# Recognizing a mixed surface on Cas6 with a helical minibinder

A surface that combines leucine-rich helices with polar and charged loops poses two chemical problems at once. A partner must fit the nonpolar side chains closely enough to exclude water, yet compensate any polar group that loses its hydration in the process. Here the surface belonged to the type I-E CRISPR-associated protein Cas6/Cse3/CasE from Acetobacteraceae, and the partner was a 78-residue minibinder.

Target sequence: MTVGFLSRVALRRDASVQALAGLLVPQGEGRQHGAAHHLLWVLFGDDPSRIRDFLWRQTEPGHFMILSARKPVDSHGLFEIESREFTPKLREGNRLRFLLRVNATIDRKVPGRKRSQRHDVVMDALYKLPPRERAAARESLVTTAMEAWLARQGHRTGFELKEGKLAIESCDVLHIPRAQGQGKATFGVVDVTGELCVRTPDLFTQALMQGFGRARAFGCGLMLVRRTI

Starting binder sequence: QEKKLTREEYSEVLEIFRSLYPIFKKSEGARKFFVSVAARFLKILKKNNPEFFSSAKDFFKSFFSEEDLEKIFKGVNQ

Predicted structure:
């Protein structure tokens, strides 16, 4: 049964589209992620509801992977698109390798506060390091934080993270300007790879379509998987 | 690097703006983004391809709403 579409999407390379590309996906930290969100709505923009029903990640400038409920349509000739039906045939016990770009957050009750506070687990780990700390120590702290976070996600969404297989491919802090003088949103974003074992296939499939973590509008939350065995 | 648009590239860019406006105007966030892109495009033309600037303004008048045109032209002067 098809649960959606997995697509490779690239801006066309012809001169007119490339002349616009810098305006549509401006250079600079954080701005390209927000602009890419608006640009990718072109592929789904004839839906008057504008319900967010796709996940995406940028693979290279102007190149995207998209997981969506609706098939993307290039009625404006901006993109080269290759789509396939997303039909994961998952069983309990399946072992998968995964790639995930994610903003990993948890909500914690803070004494003396009316509302829970959102904690970015990667930002918290990086804050603990002096600026001159060795790269291996930083990677170890971030890896430990992400292992704990992904284990929690697995418990809630039907997978078990394989210990010792997680690798941090990149770790960035994004500063996203907010509209109308509300300052900037700041997010920790990490690319991780690892292995997992499927425990509750229907629940895990649903989680793949919904995405993991926050900042989905900014190209986070899409977990790409493939079988290992 | 100074890259000037050829006439063919310029004409196609204008048509892309016209074709995308109906999509972007459907939500306020997308409309504001698109207006800012249009303003930046005109700024670039004014600097790098001034021969196209006036005709691009006239072309935008043919499909942008008056409210959006005011915002675009204000953005060009910033």
């Amino acid at each position: 049964m098809t649960v959606g579409f997995l697509s490779r999407v690239a801006l066309r390379r012809d001169a007119s589209v490339q002349a616009l590309a810098g305006l549509l996906v401006p250079q600079g930290e954080g701005r390209q992620h927000g602009a890419a969100h608006h640009l990718l709505w072109v592929l789904f923009g004839d839906d008057p509801s504008r319900i967010r029903d796709f996940l995406w990640r940028q693979t290279e400038p102007g190149h995207f992977m998209i997981l969506s409920a609706r098939k993307p349509v290039d009625s404006h000739g901006l993109f080269e698109i290759e789509s396939r039906e997303f039909t994961p045939k998952l069983r309990e016990g399946n072992r998968l390798r995964f790639l995930l770009r994610v903003n990993a957050t948890i909500d914690r009750k803070v004494p003396g506060r009316k509302r829970s506070q959102r904690h970015d687990v990667v930002m918290d780990a990086l804050y603990k390091l002096p600026p001159r700390e060795r790269a291996a120590a930083r990677e170890s702290l971030v890896t430990t934080a992400m292992e704990a976070w992904l284990a929690r996600q697995g418990h809630r969404t039907g997978f078990e993270l394989k210990e010792g297989k997680l690798a941090i491919e990149s770790c960035d802090v994004l500063h996203i300007p907010r509209a109308q003088g509300q300052g900037k949103a700041t997010f920790g974003v990490v690319d991780v790879t690892g292995e997992l074992c499927v425990r509750t296939p229907d629940l895990f499939t649903q989680a793949l379509m919904q995405g993991f973590g926050r900042a989905r509008a900014f190209g986070c939350g899409l977990m790409l998987v493939r079988r290992t065995i | 690097q100074e890259k000037k648009l050829t006439r063919e590239e310029y004409s196609e860019v204008l048509e892309i703006f016209r074709s995308l406006y109906p999509i972007f105007k459907k939500s306020e966030g997308a409309r504001k983004f698109f207006v800012s892109v249009a303003a930046r495009f005109l700024k670039i033309l004014k600097k790098n391809n001034p021969e196209f600037f006036s005709s691009a303004k006239d072309f935008f008048k043919s499909f942008f709403s008056e409210e959006d045109l005011e915002k675009i032209f204000k953005g060009v002067n910033q």

All structures and binding effects described here were predicted by computation, and none was measured. Each candidate was made from, and compared with, the best design up to that point, called the parent.

## 1. V13T and R40Y

When V13T and R40Y were made together, predicted binding went down. In the parent, Val13 of the first helix rested against target Ser16 and Leu20, and Arg40 of the second helix against target Leu23. The candidate could not be placed reliably on the target, so neither mutation could be singled out.

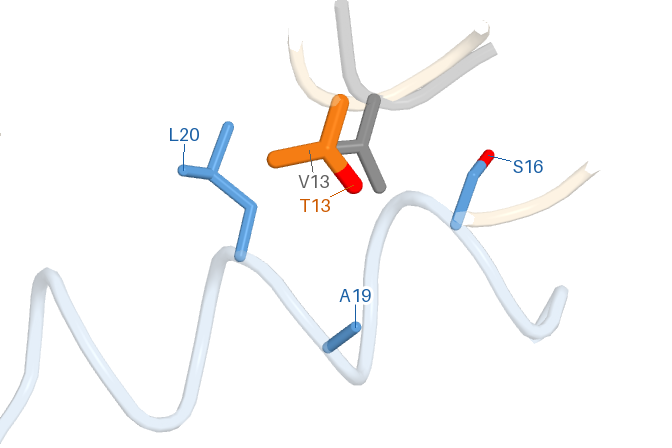
V13T beside target Ser16, Ala19 and Leu20, with the old side chain in gray, the new one in orange and target residues in blue. Only one of the repeated predictions is pictured each time, with dashes for its possible hydrogen bonds; the text goes by what most predictions agree on, which may be fewer bonds.

## 2. R40K

The R40K variant, modelled with the target, seemed no different as a binder. Lysine kept the contact with target Leu23, probably because it offers a run of methylene groups much as arginine does. Binder Ile23 lost touch with target Gly45 at no evident cost, and the parent was retained.

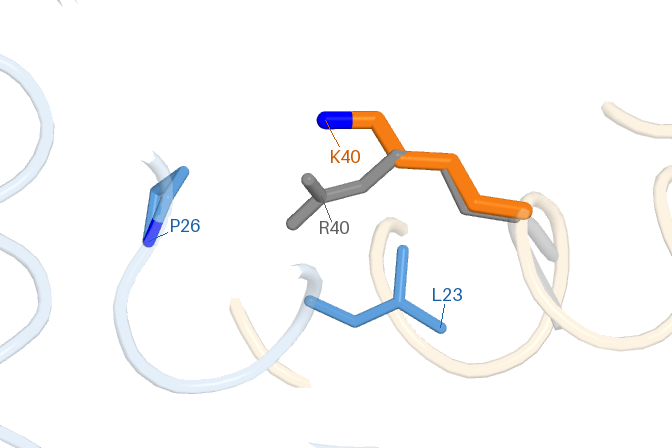
R40K with target Leu23 and Pro26.

## 3. I23L

For I23L, the predicted binding outlook was neutral. Isoleucine at this first-helix position lay against target Gly45, whereas leucine met target Val42 and Asp46. Moving the side-chain branch apparently traded one modest fit for another, and the mutation was not kept.

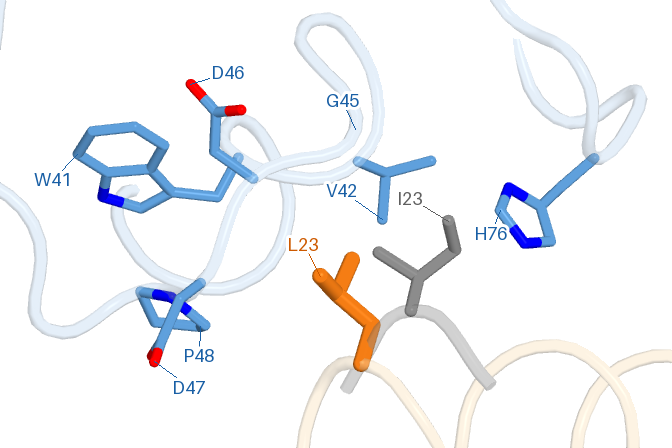
I23L among target Val42, Gly45, Asp46 and their neighbours.

## 4. E9F

After E9F, computed binding deteriorated. Binder Glu9, early in the first helix, had leaned on target Ala15, but the phenylalanine variant gave no trustworthy complex. A bulky ring may have been a poor substitute for a flexible, readily hydrated side chain here, although there were no new contacts to test that reading.

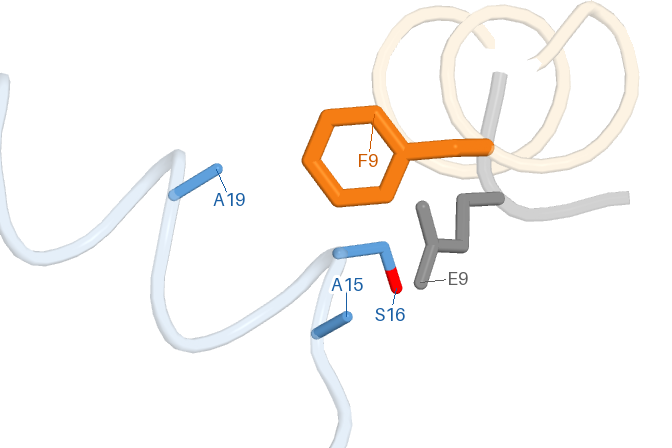
E9F near target Ala15, Ser16 and Ala19.

## 5. S27R

With S27R, the binder was predicted to hold the target more avidly. Ser27, in the loop between the first two binder helices, had no stable partner. Arginine reached target Trp41 and Pro48, formed a salt bridge with Asp46 and donated a hydrogen bond to the backbone of Asp47. Its length and positive charge seemed well matched to this acidic loop.

Elsewhere, binder Phe24 gained contact with target Leu39 and binder Ala30 with target His38, while binder Phe41 left target Leu23. This candidate became the parent.

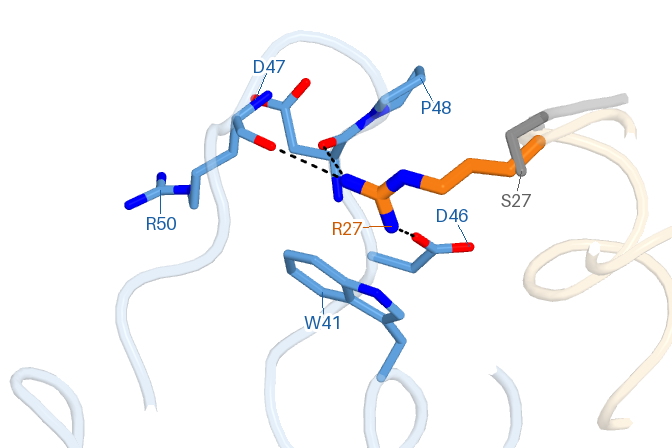
S27R with target Trp41, Asp46, Asp47, Pro48 and Arg50.

## 6. F33I

Making F33I lowered predicted binding. Phe33, on the binder's second helix, had spanned target Leu24, Ala35 and His38, of which isoleucine reached only Ala35. Other contacts shifted in both directions, with binder Val37 picking up target Leu24, but this apparently did not replace the broad aromatic face.

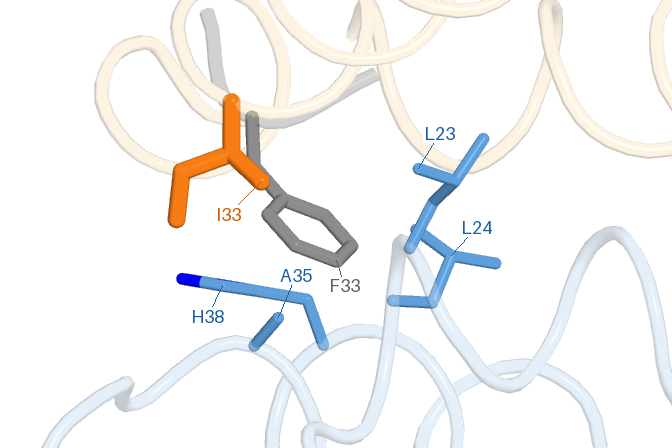
F33I with target Leu23, Leu24, Ala35 and His38.

## 7. R27G and R40I

The variant carrying R27G and R40I was, as modelled, a far weaker binder. Glycine merely grazed target Pro48, giving up the salt bridge, the backbone hydrogen bond and the contact with target Trp41. Binder Ile40 still met target Leu23, so the loss of Arg27 was the likelier cause, though the two mutations were not separated.

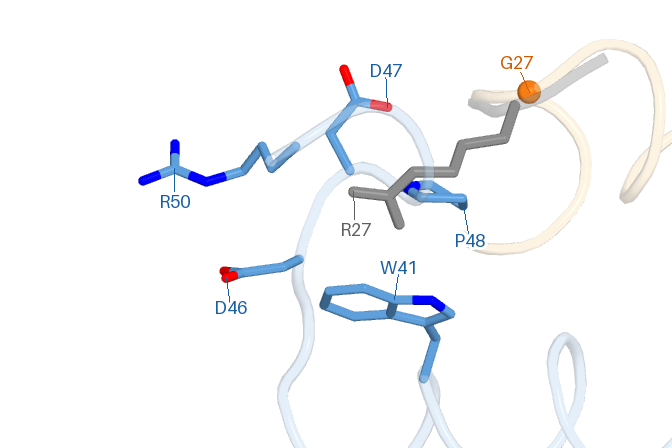
R27G with target Trp41, Asp46, Asp47, Pro48 and Arg50.

## 8. I23H and R27V

For I23H with R27V, the computed outlook was negative. Binder Ile23 touched target Val42, Asp46 and His76 in this parent, and histidine kept only His76, adding a hydrogen bond to it. Binder Val27 made no lasting contact. The new hydrogen bond seemingly could not repay what the two original side chains had supplied.

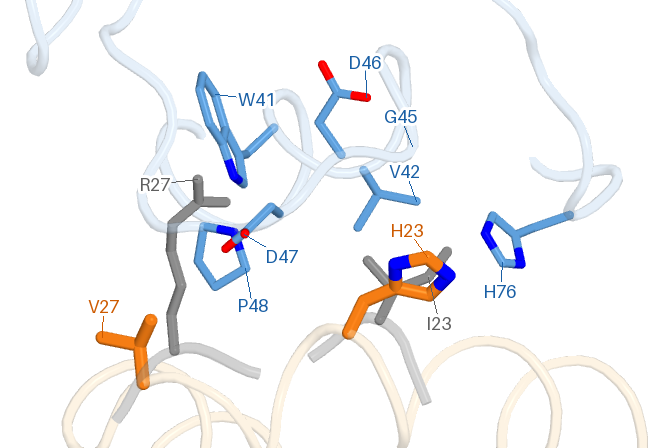
I23H and R27V near target Trp41, Val42, Asp46, Pro48 and His76.

## 9. R27S and G29D

Following R27S and G29D, predicted binding declined. Binder Ser27 only brushed target Pro48, and binder Phe24 lost target Leu39. Asp29, in the second helix, skimmed target His38 as glycine had, and also Ala179. The result fitted the earlier advantage of arginine over serine, although an added cost from aspartate remained possible.

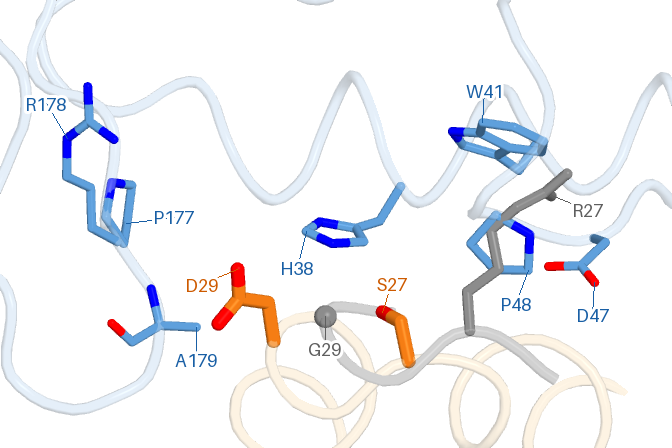
R27S and G29D near target His38, Trp41, Pro48 and Ala179.

## 10. F33Y

With F33Y, the binder was expected to bind more tightly. Tyrosine preserved the ring contacts with target Leu24, Ala35 and His38 and added a hydrogen bond to the Leu24 backbone. The hydroxyl thus appeared to satisfy a polar group without sacrificing nonpolar fit.

Binder Glu9 also gained a backbone hydrogen bond with target Ser16, and binder Phe41 settled against target Leu20 and Leu23, while contacts with target Leu78 and between binder Phe24 and target His38 lapsed. F33Y was carried forward alongside S27R.

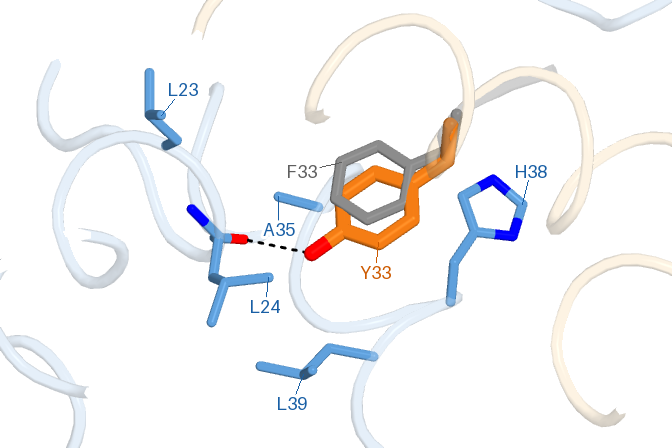
F33Y with target Leu24, Ala35, His38 and Leu39.

## 11. F24I and K32T

When F24I and K32T were introduced, predicted binding fell sharply. Phe24 of the first helix had covered target Leu39 and Val42, but isoleucine held only Val42. In the second helix, Thr32 lost the faint contact that lysine had made with target Gln180. Removal of the ring was the more plausible cause, though untested alone, and new contacts with target His76 and Leu78 did not rescue the candidate.

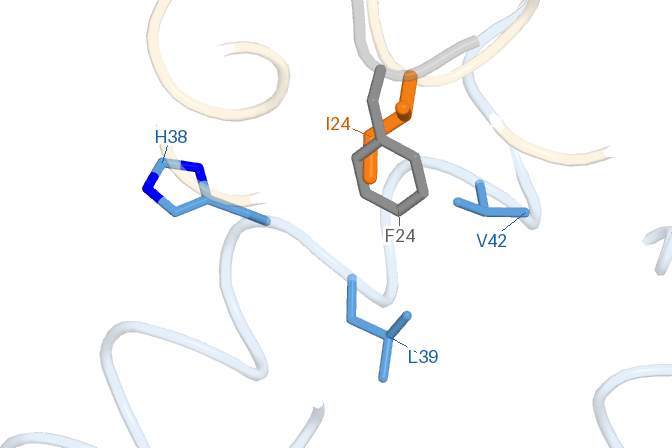
F24I with target His38, Leu39 and Val42.

## 12. Y33I and R40Y

Modelled with Y33I and R40Y, the binder appeared far weaker. In the parent, Tyr33 and Arg40 had supplied both nonpolar contact and hydrogen bonds to the backbone of target Leu24 and Leu23, respectively. No dependable binding geometry emerged for the candidate. Both mutations were suspect, since Ile33 had fared poorly alone and Tyr40 had featured in the unplaced first candidate.

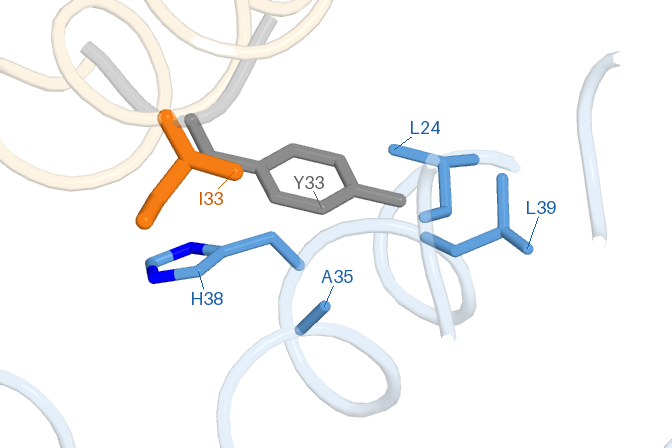
Y33I with target Leu24, Ala35, His38 and Leu39.

## 13. V13L and I23L

The predicted outlook for V13L with I23L was unfavourable. Both first-helix positions kept their partners, target Ser16 and Leu20 for position 13 and target His76 for position 23, but binder Tyr33 no longer nestled against target Leu24. Because I23L had been neutral in an earlier parent, the extra bulk at position 13 may have disturbed the fit.

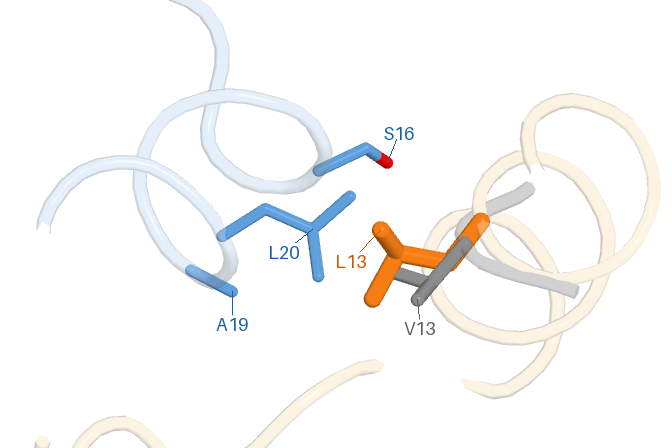
V13L with target Ser16, Ala19 and Leu20.

## 14. I23V and A30G

After I23V and A30G, computed binding improved. Binder Val23 met target Val42 instead of His76, while Gly30 in the second helix kept only a trace of alanine's contact with target His38. Binder Ser19 gained a hydrogen bond to target His76, binder Leu20 regained target Leu78, and binder Glu12 no longer lay near the like charge of target Asp14. The smaller residues may have let the helices seat more comfortably. Both were kept, with neither credited alone.

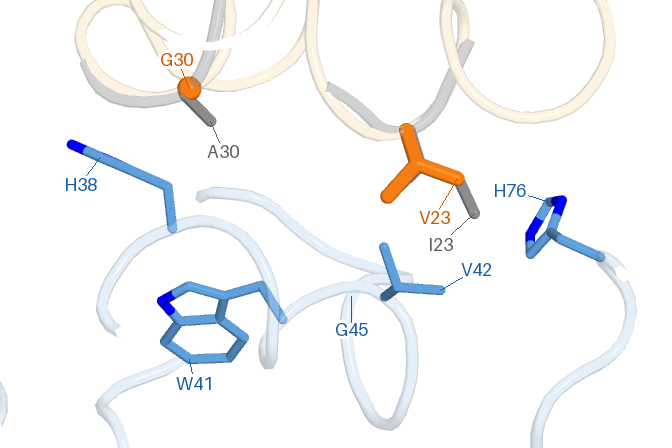
I23V and A30G near target His38, Val42, Gly45 and His76.

## 15. E12R and R40Q

With E12R and R40Q, the binder was predicted to bind more avidly. Arg12 of the first helix rested on target Ser16, without glutamate's hydrogen bond. Binder Gln40 stayed against target Leu23 but lost the bond to its backbone, and binder Phe24 recovered target His38. These contacts did not readily explain the gain, although reversing a charge in the vicinity of target Asp14 may have helped. Both mutations were retained.

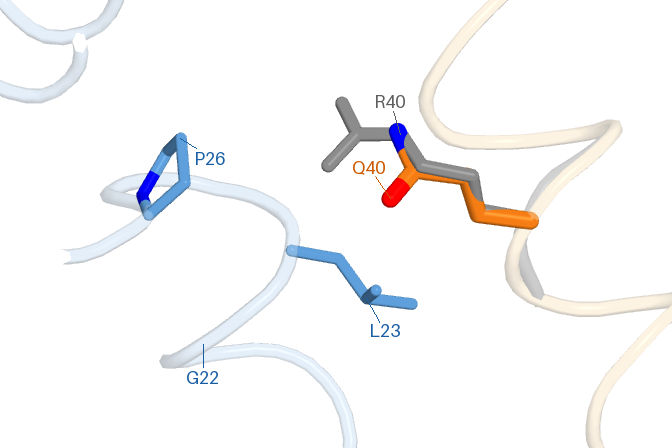
R40Q with target Gly22, Leu23 and Pro26.

## What the site asked of a binder

Candidate 15 was the best overall. It carried E12R, I23V, S27R, A30G, F33Y and R40Q, had a confidently modelled interface and ranked far above the starting design in predicted binding.

Final binder sequence: QEKKLTREEYSRVLEIFRSLYPVFKKREGGRKYFVSVAAQFLKILKKNNPEFFSSAKDFFKSFFSEEDLEKIFKGVNQ

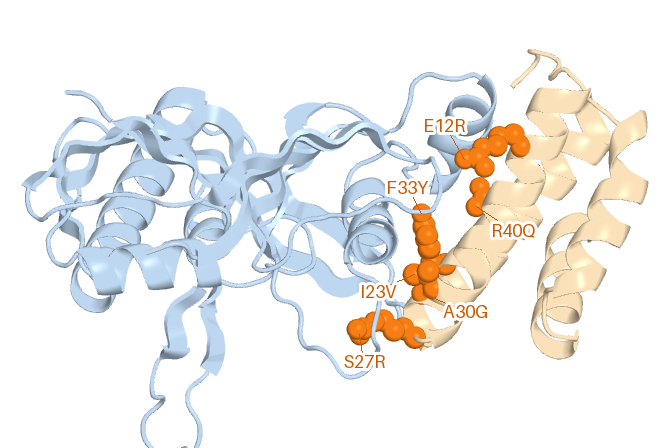
The whole final complex, with the target in pale blue, the binder in pale orange and side chains that differ from the start as orange spheres.

The predictions most clearly favored two binder residues that combined nonpolar contact with polar bonding: arginine at 27, reaching target Trp41 and the Asp46 loop, and tyrosine at 33, covering target Leu24, Ala35 and His38 while bonding to the backbone. Around them lay a hydrophobic face. Binder Val13, Ile16, Phe17 and Phe41 gathered on target Leu20; binder Val37, Phe41 and Ile44 on target Leu23; and binder Leu20 and Phe24 on target Val42.

On the less direct evidence of paired mutations, the predictions favored an aromatic ring at binder position 24, valine at 13, small residues at 23 and 30, and Arg12 together with Gln40. They disfavored short, uncharged replacements for Arg27, isoleucine in place of the ring at 33 and probably at 24, phenylalanine at 9, and possibly tyrosine at 40.